Nanobody binding to sporulation initiation phosphotransferase F

The nanobody covered a mostly helical surface of sporulation initiation phosphotransferase F from the TACK group, where exposed leucine and methionine side chains lay among acidic ones. All structures and binding outcomes here are computational predictions, and none came from an assay.

Target sequence: MEKTIKILLVDDDSDYLEVTQLMLMDEGYDVIPATNGEDGVVKYKDSKPDIVFLDIKMPGIDGYETFFRIKKIDSDARVVFASSYALENEKYKKTKDMNLCGIINKPAEFDEYEKMIKKFAKNS

Starting nanobody: EVQLVESGGGLVQPGGSLRLSCAASGFTDEKRTRAWYRQAPGKGRELVAGISRRGNTLYADSVKGRFTISRDNAKNTLYLQMNSLRPEDTAVYYCAAINVYRRVLEAEYHWGQGTLVTVSS

A model of the two together, with the target as the first chain:
Amino acid sequence: MEKTIKILLVDDDSDYLEVTQLMLMDEGYDVIPATNGEDGVVKYKDSKPDIVFLDIKMPGIDGYETFFRIKKIDSDARVVFASSYALENEKYKKTKDMNLCGIINKPAEFDEYEKMIKKFAKNS
Amino acid sequence: EVQLVESGGGLVQPGGSLRLSCAASGFTDEKRTRAWYRQAPGKGRELVAGISRRGNTLYADSVKGRFTISRDNAKNTLYLQMNSLRPEDTAVYYCAAINVYRRVLEAEYHWGQGTLVTVSS
Repeated sequence: MEKTIKILLVDDDSDYLEVTQLMLMDEGYDVIPATNGEDGVVKYKDSKPDIVFLDIKMPGIDGYETFFRIKKIDSDARVVFASSYALENEKYKKTKDMNLCGIINKPAEFDEYEKMIKKFAKNS
Repeated sequence: EVQLVESGGGLVQPGGSLRLSCAASGFTDEKRTRAWYRQAPGKGRELVAGISRRGNTLYADSVKGRFTISRDNAKNTLYLQMNSLRPEDTAVYYCAAINVYRRVLEAEYHWGQGTLVTVSS
């Protein structure tokens, strides 16, 4: 019996979340959406997903702070940033030191998500 | 022409059950992702449950364990079994047929006209 990969999507763009969630469902993944960083942290704790796709620019706590809180809950968390632009700052460098899995540059094709899932998801 | 017609809404007491149906015409149902959405007064429309072309399902956290989506491809009909209903489930429920485009991460939606579910004592 094969375990279903559980994916947490954290992004304040509800249309983007919905389409991505529907597409992941079509491929057989168990998808948990969160529309802000605080909700993302709660849902990480509650569901222990196999991989997280995390937007950086969000109102409230941003993707960097969300990453740090998730890593405090689970140091083995598999987190991939989704970003509309390249980032080279102290916060980004710190996330790399804490084993950030990778970055998807938006706008992105769905195949980029599948590559990250296959490479980094727990139980992949 | 694509047509979606919901039925099965109504007034039910908390803890009760309803089964919503969505009859579809103008396409082959197994070729599309299907979903139930709801819109409560003063709130935005939210995805409640979805079922993919391949039969994979998803549920909003608020309805997991209480609601079950299913489809009958021979009848071109989508169902939502709603158990253990709560006042916060009160909403107009819409069925949808959805084309998802992988290359651009976009979706094309077709909507029904909605069926009202009221959960009140």

Residues are numbered sequentially along each chain, without an antibody scheme. At the start, the binder's CDR2 lay over target M25 and D26, and its CDR3 reached across L22 and M23 to F110. Each mutant was made from and compared with the parent sequence, meaning the best design up to that point.

The first mutant carried R103D in CDR3, where the arginine had rested against target E109 and formed a salt bridge with it. When this edit went into the binder, predicted affinity held about level, and the parent sequence stayed. The aspartate only grazed E109, while binder L105 gained contact with target A108. The salt bridge therefore seemed to be worth little.

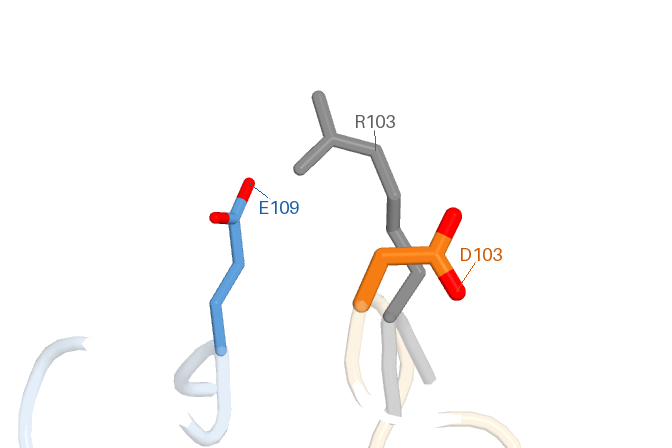
R103D beside target E109, with the old side chain in gray, the new one in orange and the target residue in blue. The close-ups each come from a single predicted structure, whose polar contacts are dashed; the description keeps to bonds found in a majority of the models.

S52N enlarged a CDR2 serine that sat against target D26. With it swapped in, the nanobody ended up a weaker predicted binder, and the edit was dropped. The asparagine hydrogen-bonded to the backbone of target M25, but binder R103 and L105 lost their packing against E109 and F110. A bulkier side chain here may have nudged CDR3 out of place.

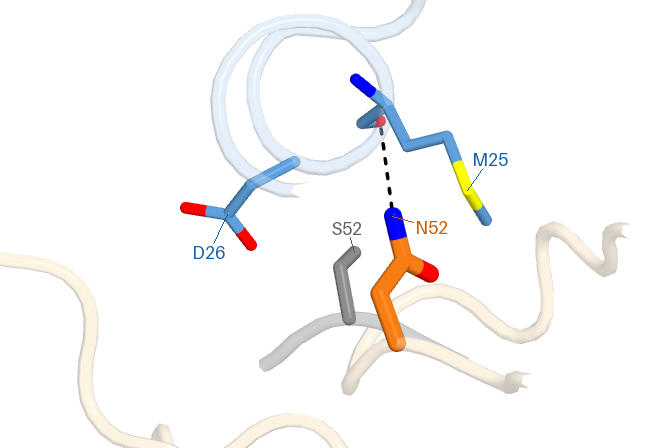
S52N with target M25 and D26.

L58Y changed a CDR2 leucine that lay on target Q21 and M25. The model suggested that this left affinity higher than before, and the mutant became the parent sequence. The tyrosine kept both contacts and also reached target P33, probably because its broad ring could span the nonpolar methionine and proline. Nearby, binder T33 and R53 engaged target D26, and binder S52 traded its D26 contact for a hydrogen bond to the M25 backbone. Binder R102 lost its salt bridge to E114, and R103 its packing against E109.

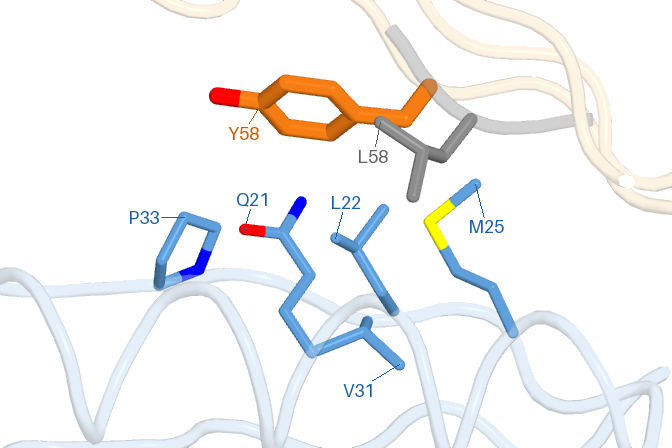
L58Y with target Q21, L22, M25, V31 and P33.

R103S replaced an arginine that by now only brushed target E109. When it was put into the binder, predicted affinity fell, so it was not kept. The serine made glancing contact with target M23 and E109. Binder L105 left Y16, V19 and M23, while its neighbor V104 settled onto Y16, V19 and T20. The loop appeared to have slipped, putting a smaller side chain on that patch.

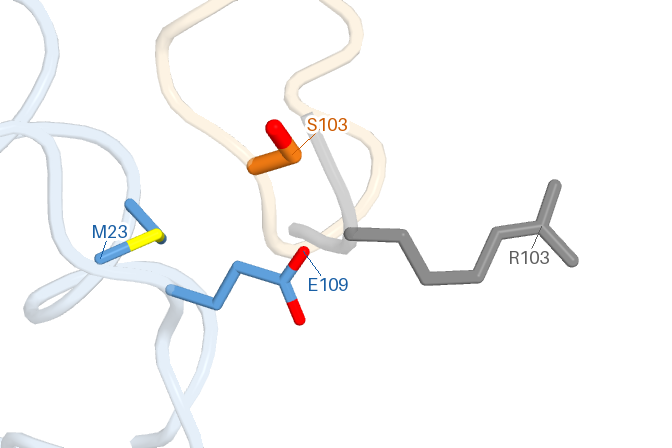
R103S with target M23 and E109.

R54D reversed the charge of a CDR2 arginine that hydrogen-bonded to the backbone of target D26 and lay against E27 in a salt bridge. The swap gave a weaker binder in the prediction and was discarded. The aspartate scarcely reached D26, and binder S52 lost its hold on M25. A short acidic side chain was probably a poor partner for two neighboring target acids.

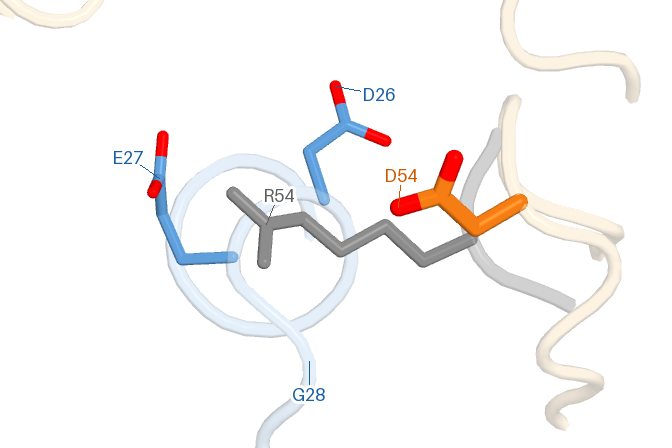
R54D with target D26, E27 and G28.

R103D was then tried in the parent sequence containing Y58, where the arginine made only marginal contact with target E109. The model put affinity about where it had been, and the parent sequence was unchanged. The aspartate was likewise on the fringe of E109, and no other contacts shifted, consistent with a side chain that did little directly.

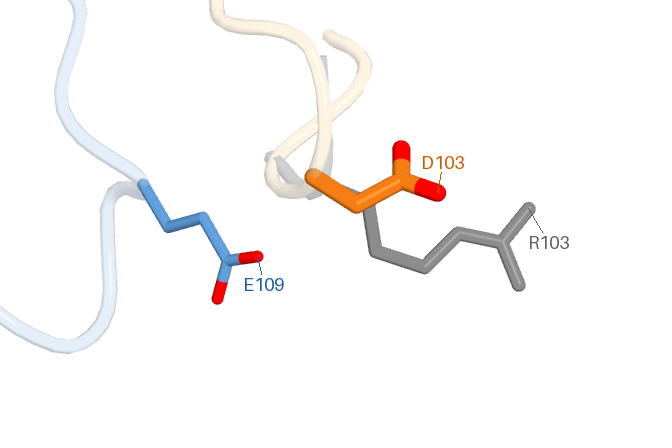
R103D in the Y58 background, beside target E109.

R103N put a neutral amide in place of the same arginine at the edge of target E109. With this edit in the binder, computed affinity fell, and the arginine stayed. The asparagine skimmed target M23 and E109, and binder R53 gained a backbone hydrogen bond to D26. As with serine, binder L105 came off Y16, V19 and M23 while V104 moved onto Y16 and V19. That shared rearrangement was a likelier cause than the loss of positive charge, which aspartate had also removed.

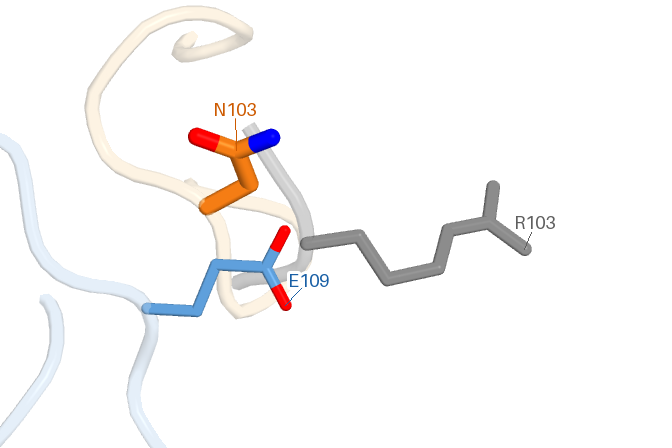
R103N beside target E109.

Y109L replaced a CDR3 tyrosine that hydrogen-bonded to target E18 and leaned on L22. Swapping it in made the nanobody a far weaker predicted binder, and it was rejected. The mutant could not be placed reliably on the target, so its contacts were unknown. Leucine lacks both the hydroxyl and the aromatic ring, and either loss could have mattered.

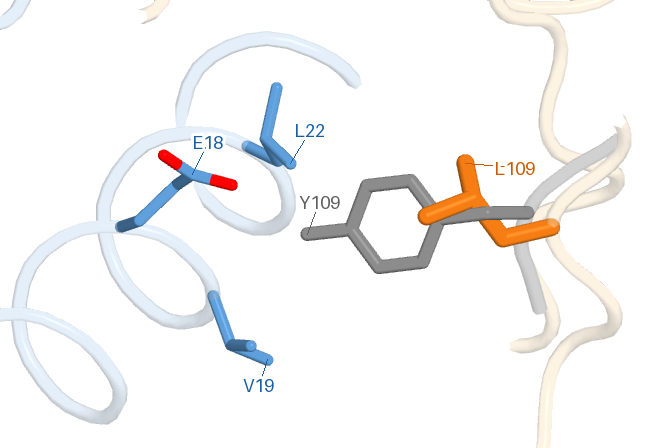
Y109L laid onto the pose of the parent sequence, with target E18, V19 and L22.

Y58H put a smaller, more polar ring where the tyrosine covered target Q21, M25 and P33. The model suggested that this left affinity far lower, and tyrosine was retained. Histidine touched all three residues and added a hydrogen bond to Q21. Binder R54 and R102 also gained polar contacts, and L105 exchanged target V19 for F110. These contacts did not explain the drop, although histidine may be costlier to bury against a nonpolar patch.

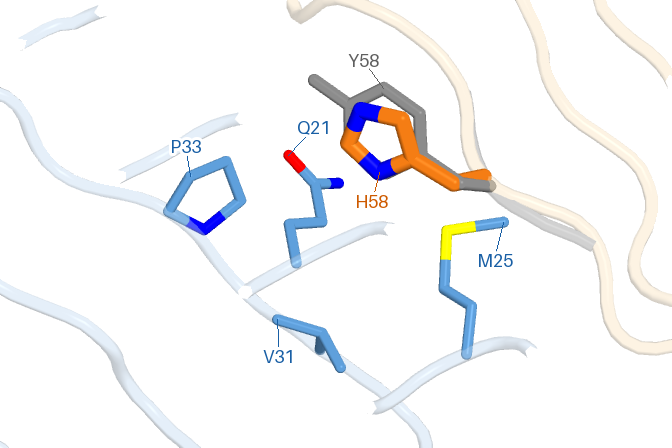
Y58H with target Q21, M25, V31 and P33.

Y58K replaced the same ring on target Q21, M25 and P33 with a flexible, charged chain. When it went in, predicted affinity fell steeply, and the edit was set aside. Lysine kept Q21 and M25 and hydrogen-bonded to the backbone of target V31, but lost P33. Binder S52, R53 and N56 lost contacts too, suggesting that lysine seated CDR2 less well.

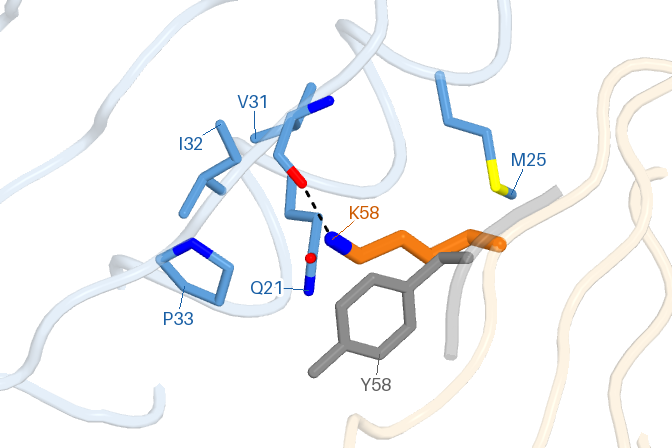
Y58K with target Q21, M25, V31, I32 and P33.

E30S/S52G/L105T altered all three CDRs. Binder E30 had no steady target contact, S52 lay against target M25 and bonded to its backbone, and L105 covered target Y16, V19 and M23. With these swapped in, the nanobody ended up a stronger predicted binder and became the parent sequence. S30 still had no steady partner, G52 hardly met M25, and T105 kept only Y16. Binder T33 gained packing and backbone-mediated hydrogen bonds with target D26, while R54 lost E27 and N56 lost its bond to G28. Glycine may have let the binder settle closer around D26, but no edit was tested alone, so none could be credited.

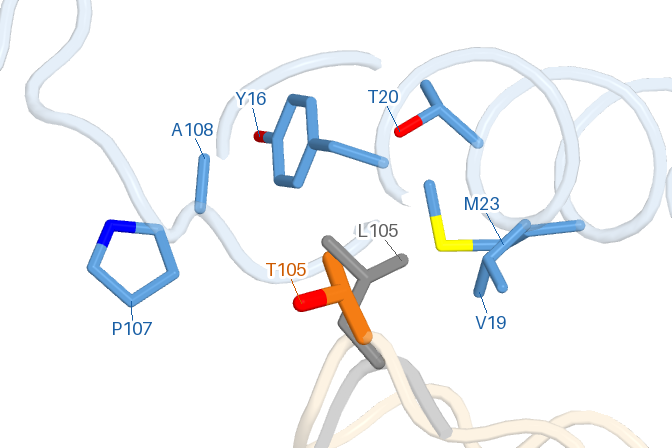
L105T, from E30S/S52G/L105T, with target Y16, V19, T20, M23, P107 and A108.

The next mutant was T57E/Y58G/T105L. Binder T57 had lightly touched target M25 and D30, Y58 had covered Q21, M25 and P33, and T105 had rested on Y16. The model indicated much lower affinity, and none of the edits was kept. L105 regained V19 and M23, but E57 and G58 only grazed M25, and binder D61 came close to the like-charged target D39. Losing the ring was a plausible cause, though this mutant could not separate the edits.

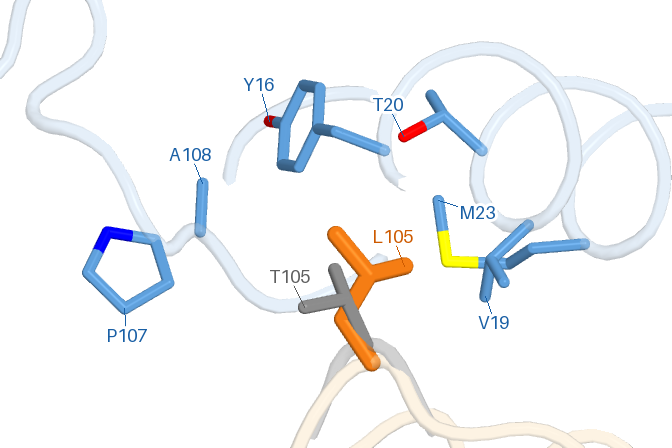
T105L, from T57E/Y58G/T105L, with target Y16, V19, T20, M23, P107 and A108.

R103D was tried in the parent sequence that now included E30S/S52G/L105T, with the arginine still just brushing target E109. When it went into this binder, predicted affinity rose, and the edit was carried forward. The aspartate also only brushed E109, but binder T105 gained contact with target V19. Since the same edit had been neutral alongside L105, the benefit probably came indirectly, through how this version of the loop sat.

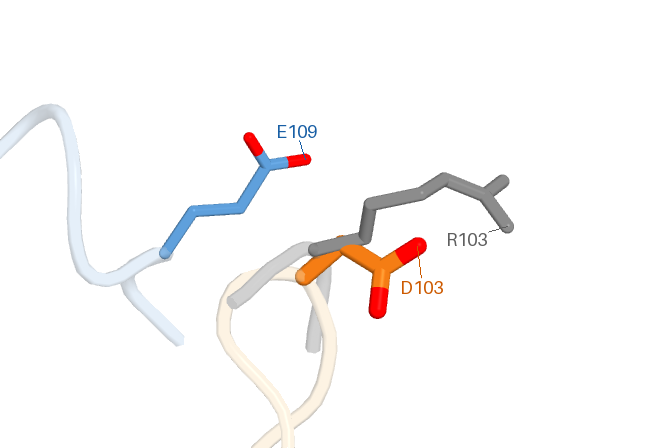
R103D in the T105 background, beside target E109.

R32W replaced a CDR1 arginine that had faint contact with target D26. The swap produced a far weaker binder in the model and was not adopted. Tryptophan found no steady partner, and binder T33 lost its packing and backbone-mediated bonds with D26, although R54 and R102 gained contacts with E27. The bulky ring seemed to have disturbed its neighbor's grip.

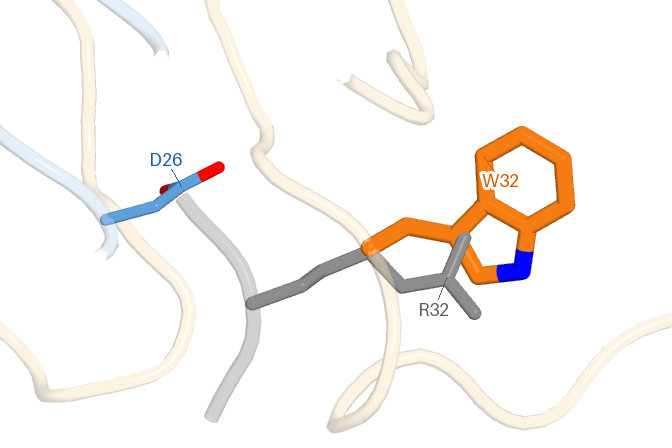
R32W beside target D26.

Y58G, made alone, removed the ring that lay on target M25 and P33. The model suggested that this left affinity far lower than before, and the parent sequence stood. Glycine barely reached M25. Binder V100 lost D26 and T105 lost V19, while framework L47 picked up target E18. Removing the ring was thus enough for a large predicted loss, perhaps because it also helped position CDR3.

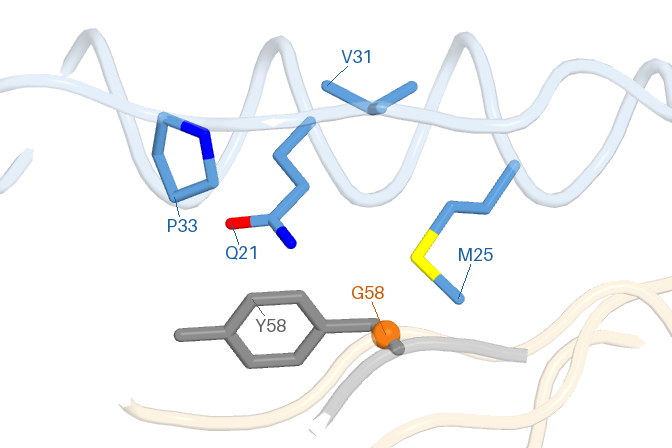
Y58G with target Q21, M25, V31 and P33.

The best design overall carried E30S/S52G/L58Y/R103D/L105T. It was predicted to bind far better than the starting nanobody, and its interface was modelled with confidence.

Final sequence: EVQLVESGGGLVQPGGSLRLSCAASGFTDSKRTRAWYRQAPGKGRELVAGIGRRGNTYYADSVKGRFTISRDNAKNTLYLQMNSLRPEDTAVYYCAAINVYRDVTEAEYHWGQGTLVTVSS

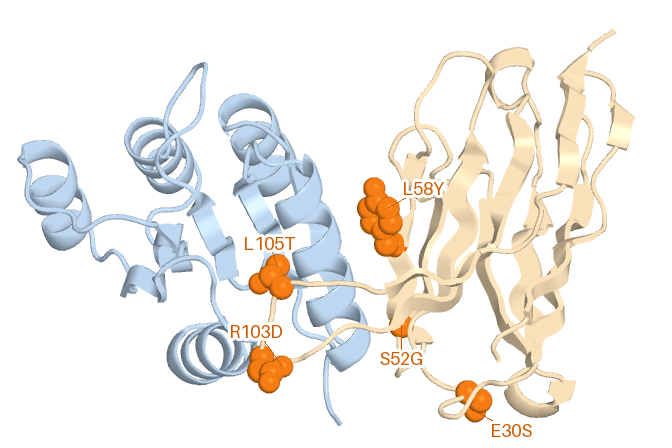
The final complex, with the target in pale blue, the binder in pale orange and side chains that differ from the start as orange spheres.

The predictions favored a binder with two tyrosines on the target helix: Y58 over M25 and the nearby P33, and Y109 against L22 with a hydrogen bond to E18. Around the acidic end of the helix they favored hydrogen bonding and positive charge. In the final design, binder T33 and R53 held target D26, R54 paired with E2, and N56 bonded to the target backbone. Small residues suited position 52, and threonine at 105 worked with aspartate at 103, though G52 and T105 were introduced only as part of a combined mutant. Other binder positions made contacts but were never varied, including Y37 on target E18, nonpolar I98, V100 and A107 along V19, L22 and M23, D61 on K43, and R102 on E27, F110 and D111.

The predictions disfavored histidine, lysine or glycine at binder position 58, leucine at 109, aspartate at 54 and asparagine at 52. They also went against tryptophan at 32 and serine or asparagine at 103, where side chains that hardly touched the target still appeared to govern how their neighbors met it.